User: The target is the ribonuclease P protein component from Thermotogota.

Target sequence: MKRFSLSKNERLRLTKDFERVFREGKMLQNEFFTVIFAKNNLGYSRLGIIVKKKFGKAHDRNKVKRWIREIFRHHKVNFKEGYDVLVIPRKTLSVEFHNVDFHRIKDSLIPLFEEMEKS

Starting nanobody, numbered sequentially rather than by an antibody scheme: EVQLLESGGGEVQPGGSLRLSCAASGFTVSNYLMSWYRQAPGKQREWVSVILLEDVTIYAESVKGRFTISRDNAKNTLYLQMSSLRAEDTAVYYCARRAVVGGGRLELSWGQGTLVTVKP

Backbone model:
């Protein structure tokens, strides 16, 4: 369904938009993720993902990005407002990445999105 | 008292290098989002780079590949290593601090700036 897609305009790409999120945004954090977010006036949400090179090999970095995008595109239908959202996997996740599956990642990230929605 | 003191600015030829420093007091740099901004004469202040928790670094497109932000937690100091400098990099460079924790207003604290001049 198109309601669960993640098009180009829903990706946080412009340098000024990253800076705005860092300057104005709120930060949430748990064991595996840091989420920085700010409301926008677009009527839809945008996702940016930053994965450090030290996270792992390119395959692992691409895999965690794909999982984060999947979780975001399925959960975004619950957002009542437009958010610019930056997701950053933490060192703790990089250490355990080979021992976690998609469902563990989802169970870690969804609560941060839910907390974002209450702010 | 929170203080940010920038230093290391000066005159340099095109293609040259400088390292800017921001000595911090009244807080621990590793607990905050730290950033560099710059303001050229007659222009608005613009973001240059940020270093987040766990040393995640992000750069404005205009400086990516030429500038490196870092910090030395033992010296409580933020750095900006600048290389391949160009005339358009001429500006006053400012260190800025932003709180990472707290539910209220998130405010930037600024230093007084250090002037970088790249000679034509």
């Amino acid at each position: 369904m198109k309601r669960f897609s993640l098009s180009k305009n829903e990706r946080l790409r412009l340098t000024k938009d990253f800076e705005r999120v860092f300057r104005e945004g709120k930060m949430l954090q748990n064991e595996f993720f840091t989420v920085i977010f700010a409301k926008n006036n677009l009527g839809y949400s945008r996702l940016g993902i930053i994965v450090k090179k030290k996270f792992g090999k390119a395959h692992d970095r691409n895999k965690v990005k794909r999982w984060i995008r999947e979780i975001f595109r399925h959960h975004k239908v619950n957002f009542k407002e437009g958010y610019d959202v930056l997701v950053i996997p933490r060192k703790t996740l990089s250490v355990e990445f080979h021992n976690v599956d998609f469902h563990r990642i989802k169970d870690s990230l969804i609560p941060l999105f839910e907390e974002m929605e209450k702010s | 008292e929170v203080q940010l003191l920038e230093s290391g600015g000066g005159e340099v030829q095109p293609g040259g290098s400088l390292r800017l420093s921001c000595a911090a007091s009244g807080f621990t740099v590793s607990n905050y989002l730290m950033s560099w901004y710059r303001q050229a004469p007659g222009k608005q202040r613009e973001w240059v780079s940020v270093i987040l928790l766990e040393d995640v670094t992000i750069y404005a497109e205009s400086v990516k590949g030429r500038f490196t932000i870092s910090r030395d937690n033992a010296k409580n100091t933020l750095y900006l290593q600048m290389s391949s400098l160009r005339a358009e990099d001429t500006a006053v460079y400012y260190c800025a601090r932003r709180a990472v924790v707290g539910g209220g207003r998130l405010e930037l604290s600024w230093g007084q700036g250090t002037l970088v001049t790249v000679k034509p």

Expert: Every structure and binding effect discussed here comes from computation, not measurement.

User: Is the L52N mutant a better binder than the starting design?

Expert: No, it is predicted to be a far poorer binder. The binder's L52, in CDR2, rests against F22 on a target helix, and with asparagine there is no reliable bound arrangement. A polar amide probably makes a poor substitute for hydrocarbon beside that aromatic ring. The start remains the running best.

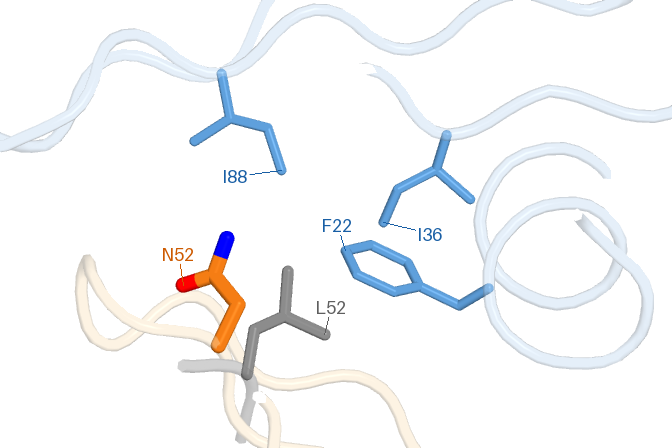
L52N near target F22, I36 and I88, with the old side chain gray, the new one orange and target residues blue. These views use one predicted model apiece and draw its polar contacts as dashes; a bond that most other predictions lack is treated as absent in the text.

User: Is it true that L52W would leave binding unaffected?

Expert: No, binding is expected to drop. Leucine's contact with target F22 gives way to an uncertain placement of the binder. Tryptophan is hydrophobic but much bulkier, which suggests that size matters here as well.

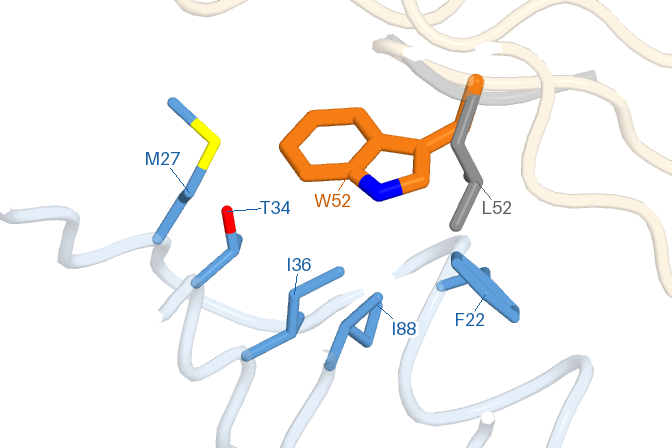
L52W with target F22, M27, T34, I36 and I88.

User: Any binding penalty from L52V?

Expert: None is predicted, and no bonus either. Valine keeps the contact with target F22 and adds I36 as the binder shifts. Binder L33 also reaches I36, binder V100 moves from target M27 to K26, and binder G104 gains a backbone hydrogen bond to K26, while binder I58 leaves target I50. These gains and losses may cancel, and leucine stays.

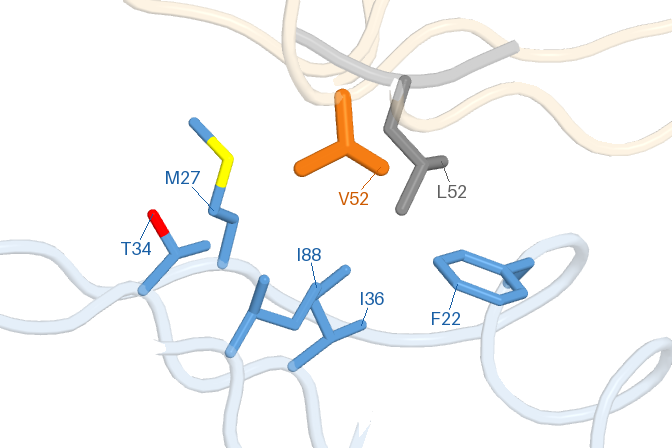
L52V with target F22, M27, T34, I36 and I88.

User: What happens to binding when the binder carries E54Q?

Expert: Predicted binding deteriorates. In CDR2, E54 forms a salt bridge with target R90, lies against K91 and hydrogen-bonds to its backbone, and uses its own backbone to bond to target K52. The mutant cannot be placed with confidence. Glutamine has nearly the same shape without the charge, so losing the salt bridge is a likely cause.

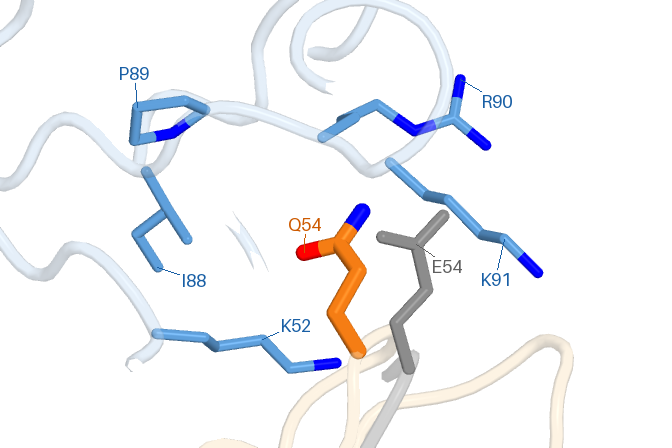
E54Q with target K52, R90 and K91.

User: Is I58F likely to be harmful to binding?

Expert: Yes, it is predicted to be harmful. The binder's I58, in CDR2, touches target F22 and I50, whereas the phenylalanine mutant has no dependable binding geometry. A rigid ring may be too large for this hydrophobic spot.

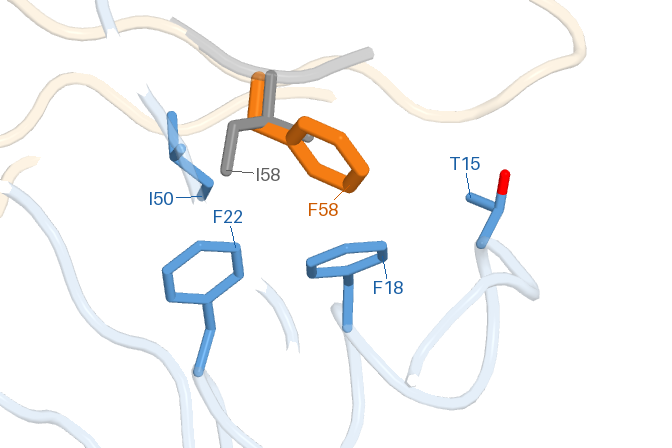
I58F with target T15, F18, F22 and I50.

User: Does the V56D version bind better than the running best?

Expert: No, its computed binding is much poorer. V56 in CDR2 sits against target K52, and with aspartate the complex is left uncertain. An acid beside lysine might look attractive, but much of lysine's side chain is hydrocarbon, and target I50 and I88 are nearby. Partly burying a charge there is probably costly.

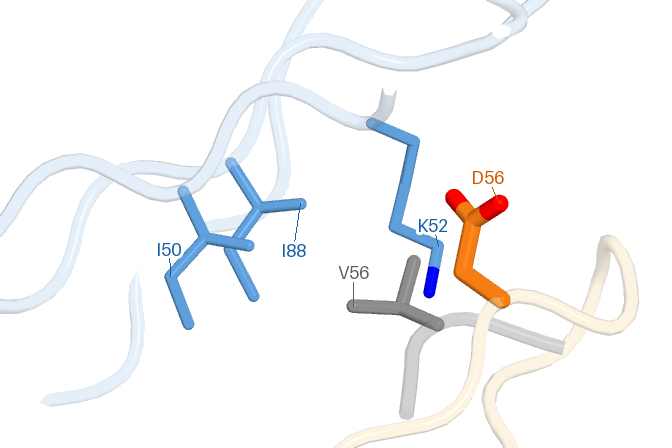
V56D with target I50, K52 and I88.

User: Would E54D leave binding unchanged?

Expert: No, modelled binding falls. Glutamate links the binder to target K52, R90 and K91, but aspartate yields no trustworthy set of contacts. It keeps the charge on a side chain one carbon shorter, so the position appears to need reach as well as acidity.

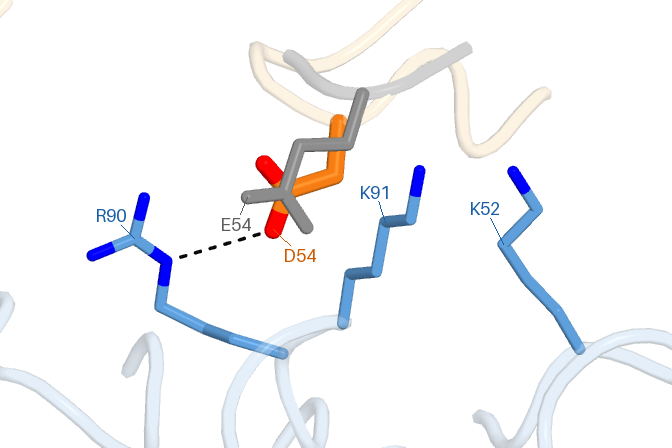
E54D with target K52, R90 and K91.

User: Is there a binding penalty from L106D?

Expert: Yes, a penalty is predicted. L106 in CDR3 only grazes target G25 and K26, and the mutant's position on the target is unresolved. Such light contacts do not explain the loss, though a charge here might disturb the loop.

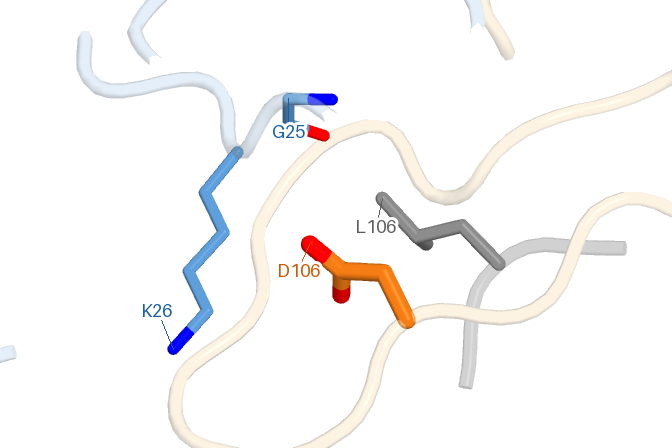
L106D with target G25 and K26.

User: How does binding respond to E54R?

Expert: It is expected to deteriorate sharply. The replacement removes the acid that pairs with target R90, and no convincing complex emerges. Arginine would bring a positive charge toward target K52, R90 and K91, so repulsion plausibly explains why it fares worse than glutamine or aspartate.

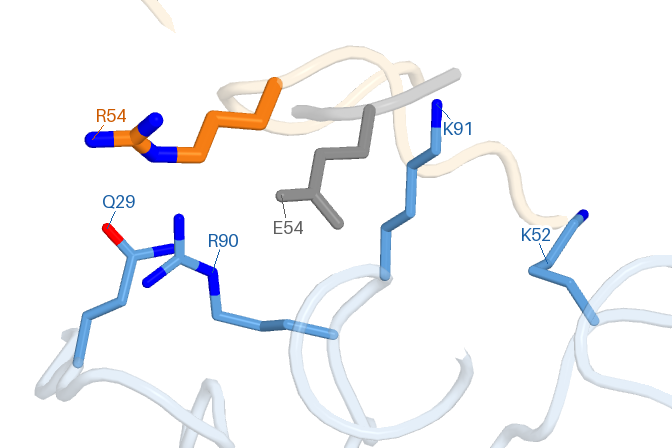
E54R with target Q29, K52, R90 and K91.

User: Is L52S likely to hurt binding?

Expert: Yes, the prediction is that it hurts. Serine is small and polar, ill suited to covering target F22 as leucine does, and its own contacts cannot be assigned reliably. Taken together, the replacements at binder position 52 suggest a preference for a medium-sized aliphatic side chain. The contacts do not say why asparagine costs more than serine.

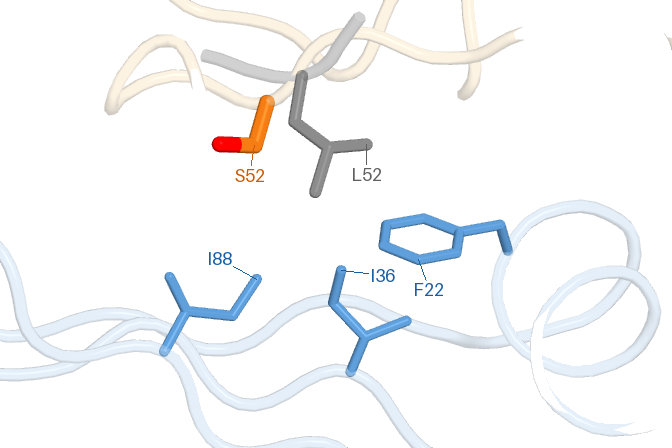
L52S with target F22, I36 and I88.

User: Is the I58V mutant a better binder than the running best?

Expert: Yes, it is predicted to be the better binder, and it becomes the running best. Valine keeps isoleucine's contact with target F22 but gives up the one with I50. That loss does not itself explain a gain. Since phenylalanine does worse, one reading is that space is tight and a smaller side chain lets CDR2 settle more comfortably.

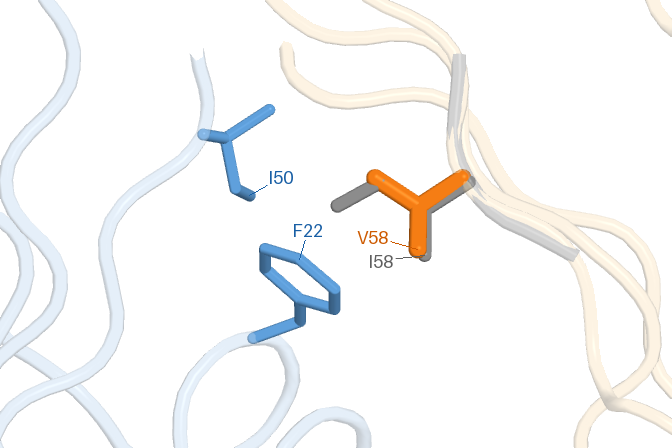
I58V with target F22 and I50.

User: With I58V carried forward, is it true that L33N would leave binding unaffected?

Expert: No, binding is predicted to drop. L33 in CDR1 leans on M27 in a target strand, while asparagine makes no lasting contact with the target. Methionine's nonpolar side chain probably needs a nonpolar partner, and leucine is retained.

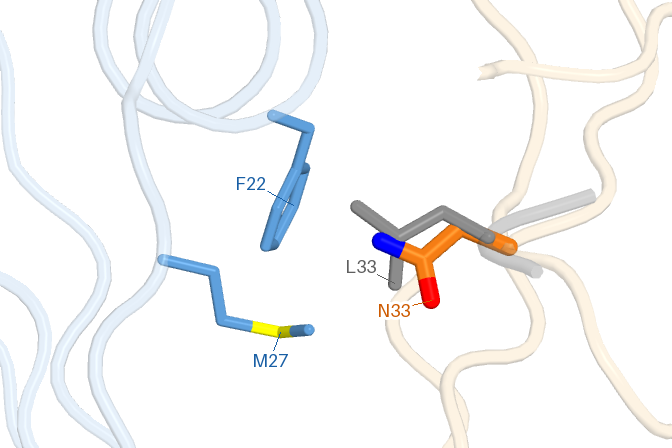
L33N with target F22 and M27.

User: Does G102W carry any binding penalty?

Expert: Yes, there is a computed penalty. G102 in CDR3 just brushes target M27, whereas tryptophan presses against both M27 and L28. The added contact does not account for the outcome. Glycine may permit a loop shape that tryptophan strains, and it stays in the running best.

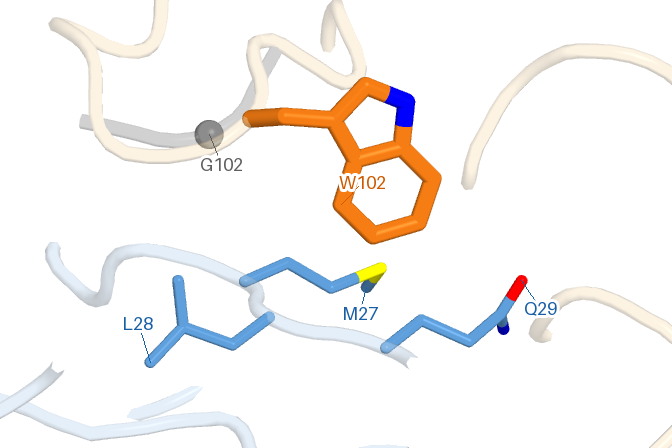
G102W with target M27, L28 and Q29.

User: What happens to binding with R98Y?

Expert: Predicted binding improves, making I58V+R98Y the running best. R98 in CDR3 hydrogen-bonds to the backbone of target F22, R23 and G25 and lies along R23. Tyrosine trades these for packing against F22, which binder V58 no longer touches. Backbone-to-backbone hydrogen bonds also appear between binder G104 and target M27, and between binder L106 and target G25. The aromatic ring may suit F22 while freeing CDR3 to line up along the target strand.

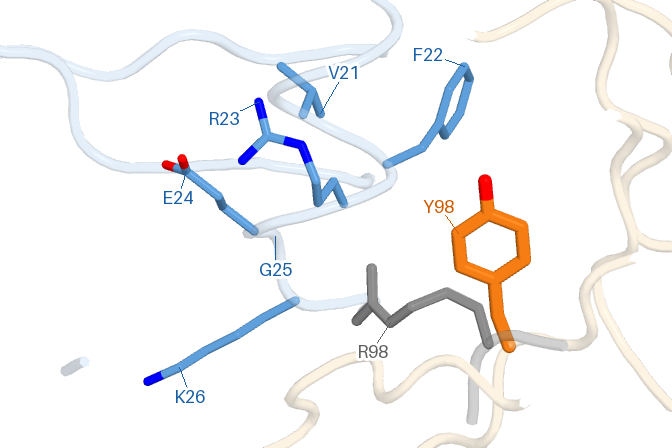
R98Y with target F22, R23, G25 and their neighbours.

User: Is G104N likely to be harmful on that background?

Expert: No, it is expected to be beneficial, and it joins the running best. Asparagine preserves this CDR3 position's backbone hydrogen bond with target M27 and adds packing against L28. Binder V56 also gains contact with target I50. A modest side chain seems to extend the contact along the strand without upsetting the backbone pairing.

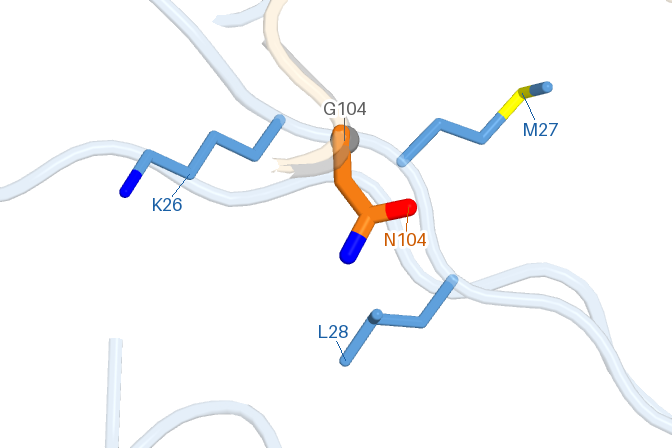
G104N with target K26, M27 and L28.

User: Does adding T28P make a better binder than the running best?

Expert: No, they are predicted to be on par. Neither threonine nor proline at this CDR1 position keeps in contact with the target. The loop apparently tolerates proline's rigidity without benefiting, so the replacement is not carried forward.

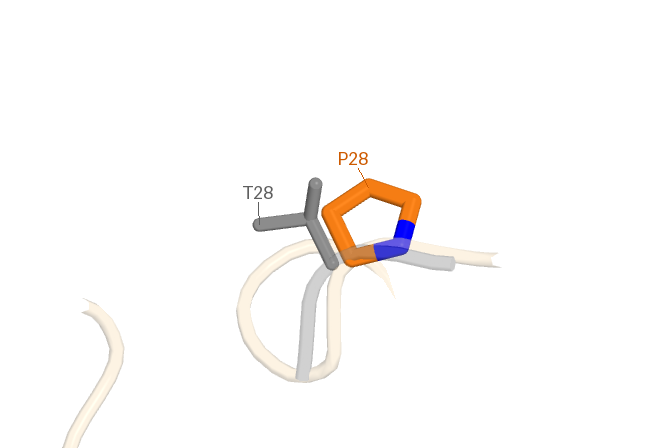
T28P, with no target residue close enough to be drawn.

User: Would binding be unaffected by D55F?

Expert: No, computed binding drops steeply. D55 in CDR2 has only a glancing contact with target K52, and the mutant has no well-defined place on the target. That contact alone does not explain so large a loss. Aspartate may support the CDR2 turn or complement the positive charge nearby, roles a bulky hydrophobic ring would fill poorly.

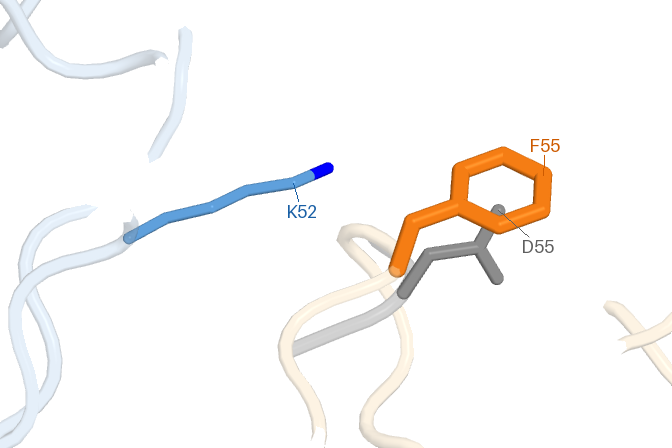
D55F laid onto the earlier design's pose, with target K52.

User: Which design ranks best overall?

Expert: It is I58V+R98Y+G104N, which has a confidently modelled interface and is predicted to bind far better than the start.

Its sequence: EVQLLESGGGEVQPGGSLRLSCAASGFTVSNYLMSWYRQAPGKQREWVSVILLEDVTVYAESVKGRFTISRDNAKNTLYLQMSSLRAEDTAVYYCARYAVVGGNRLELSWGQGTLVTVKP

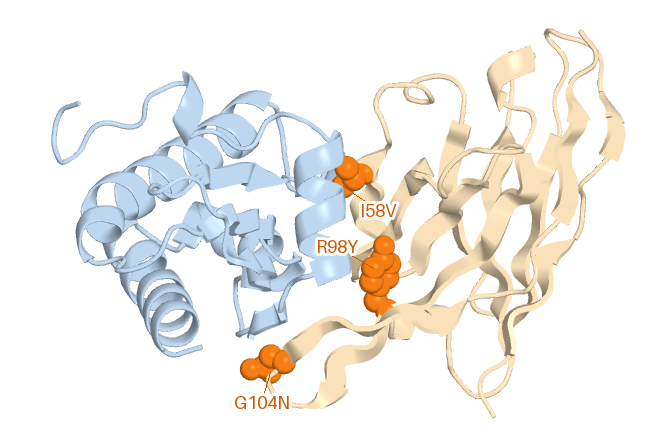
The whole final complex, with the target pale blue, the binder pale orange and the side chains that differ from the start as orange spheres.

User: What does this target want from a binder?

Expert: The predictions favor well-fitted hydrophobic cover for target F22 and M27. In the final design, binder V50, L52, Y98 and L106 meet F22, and binder L33 and L53 meet M27. The preferred binder side chains are leucine or valine at 52, leucine over asparagine at 33, tyrosine over arginine at 98, and valine over larger residues at 58.

At the target's basic patch, they favor glutamate at binder position 54, with the charge and length to pair with target R90. Beside it, binder D55 is best kept, as is nonpolar V56, which contacts target I50, K52 and I88.

They also favor a CDR3 that pairs with the target backbone, through binder N104 to target M27 and binder L106 to target G25. Binder Y37, W47, E61 and L108 add contacts along the target helix bearing T15, E19 and R23, though no mutant tests their importance.

In the binder, the predictions argue against polar residues at 33 and 52, aspartate at 56 or 106, bulky aromatics at 52, 55, 58 and 102, and shortening, neutralizing or especially reversing the charge of E54.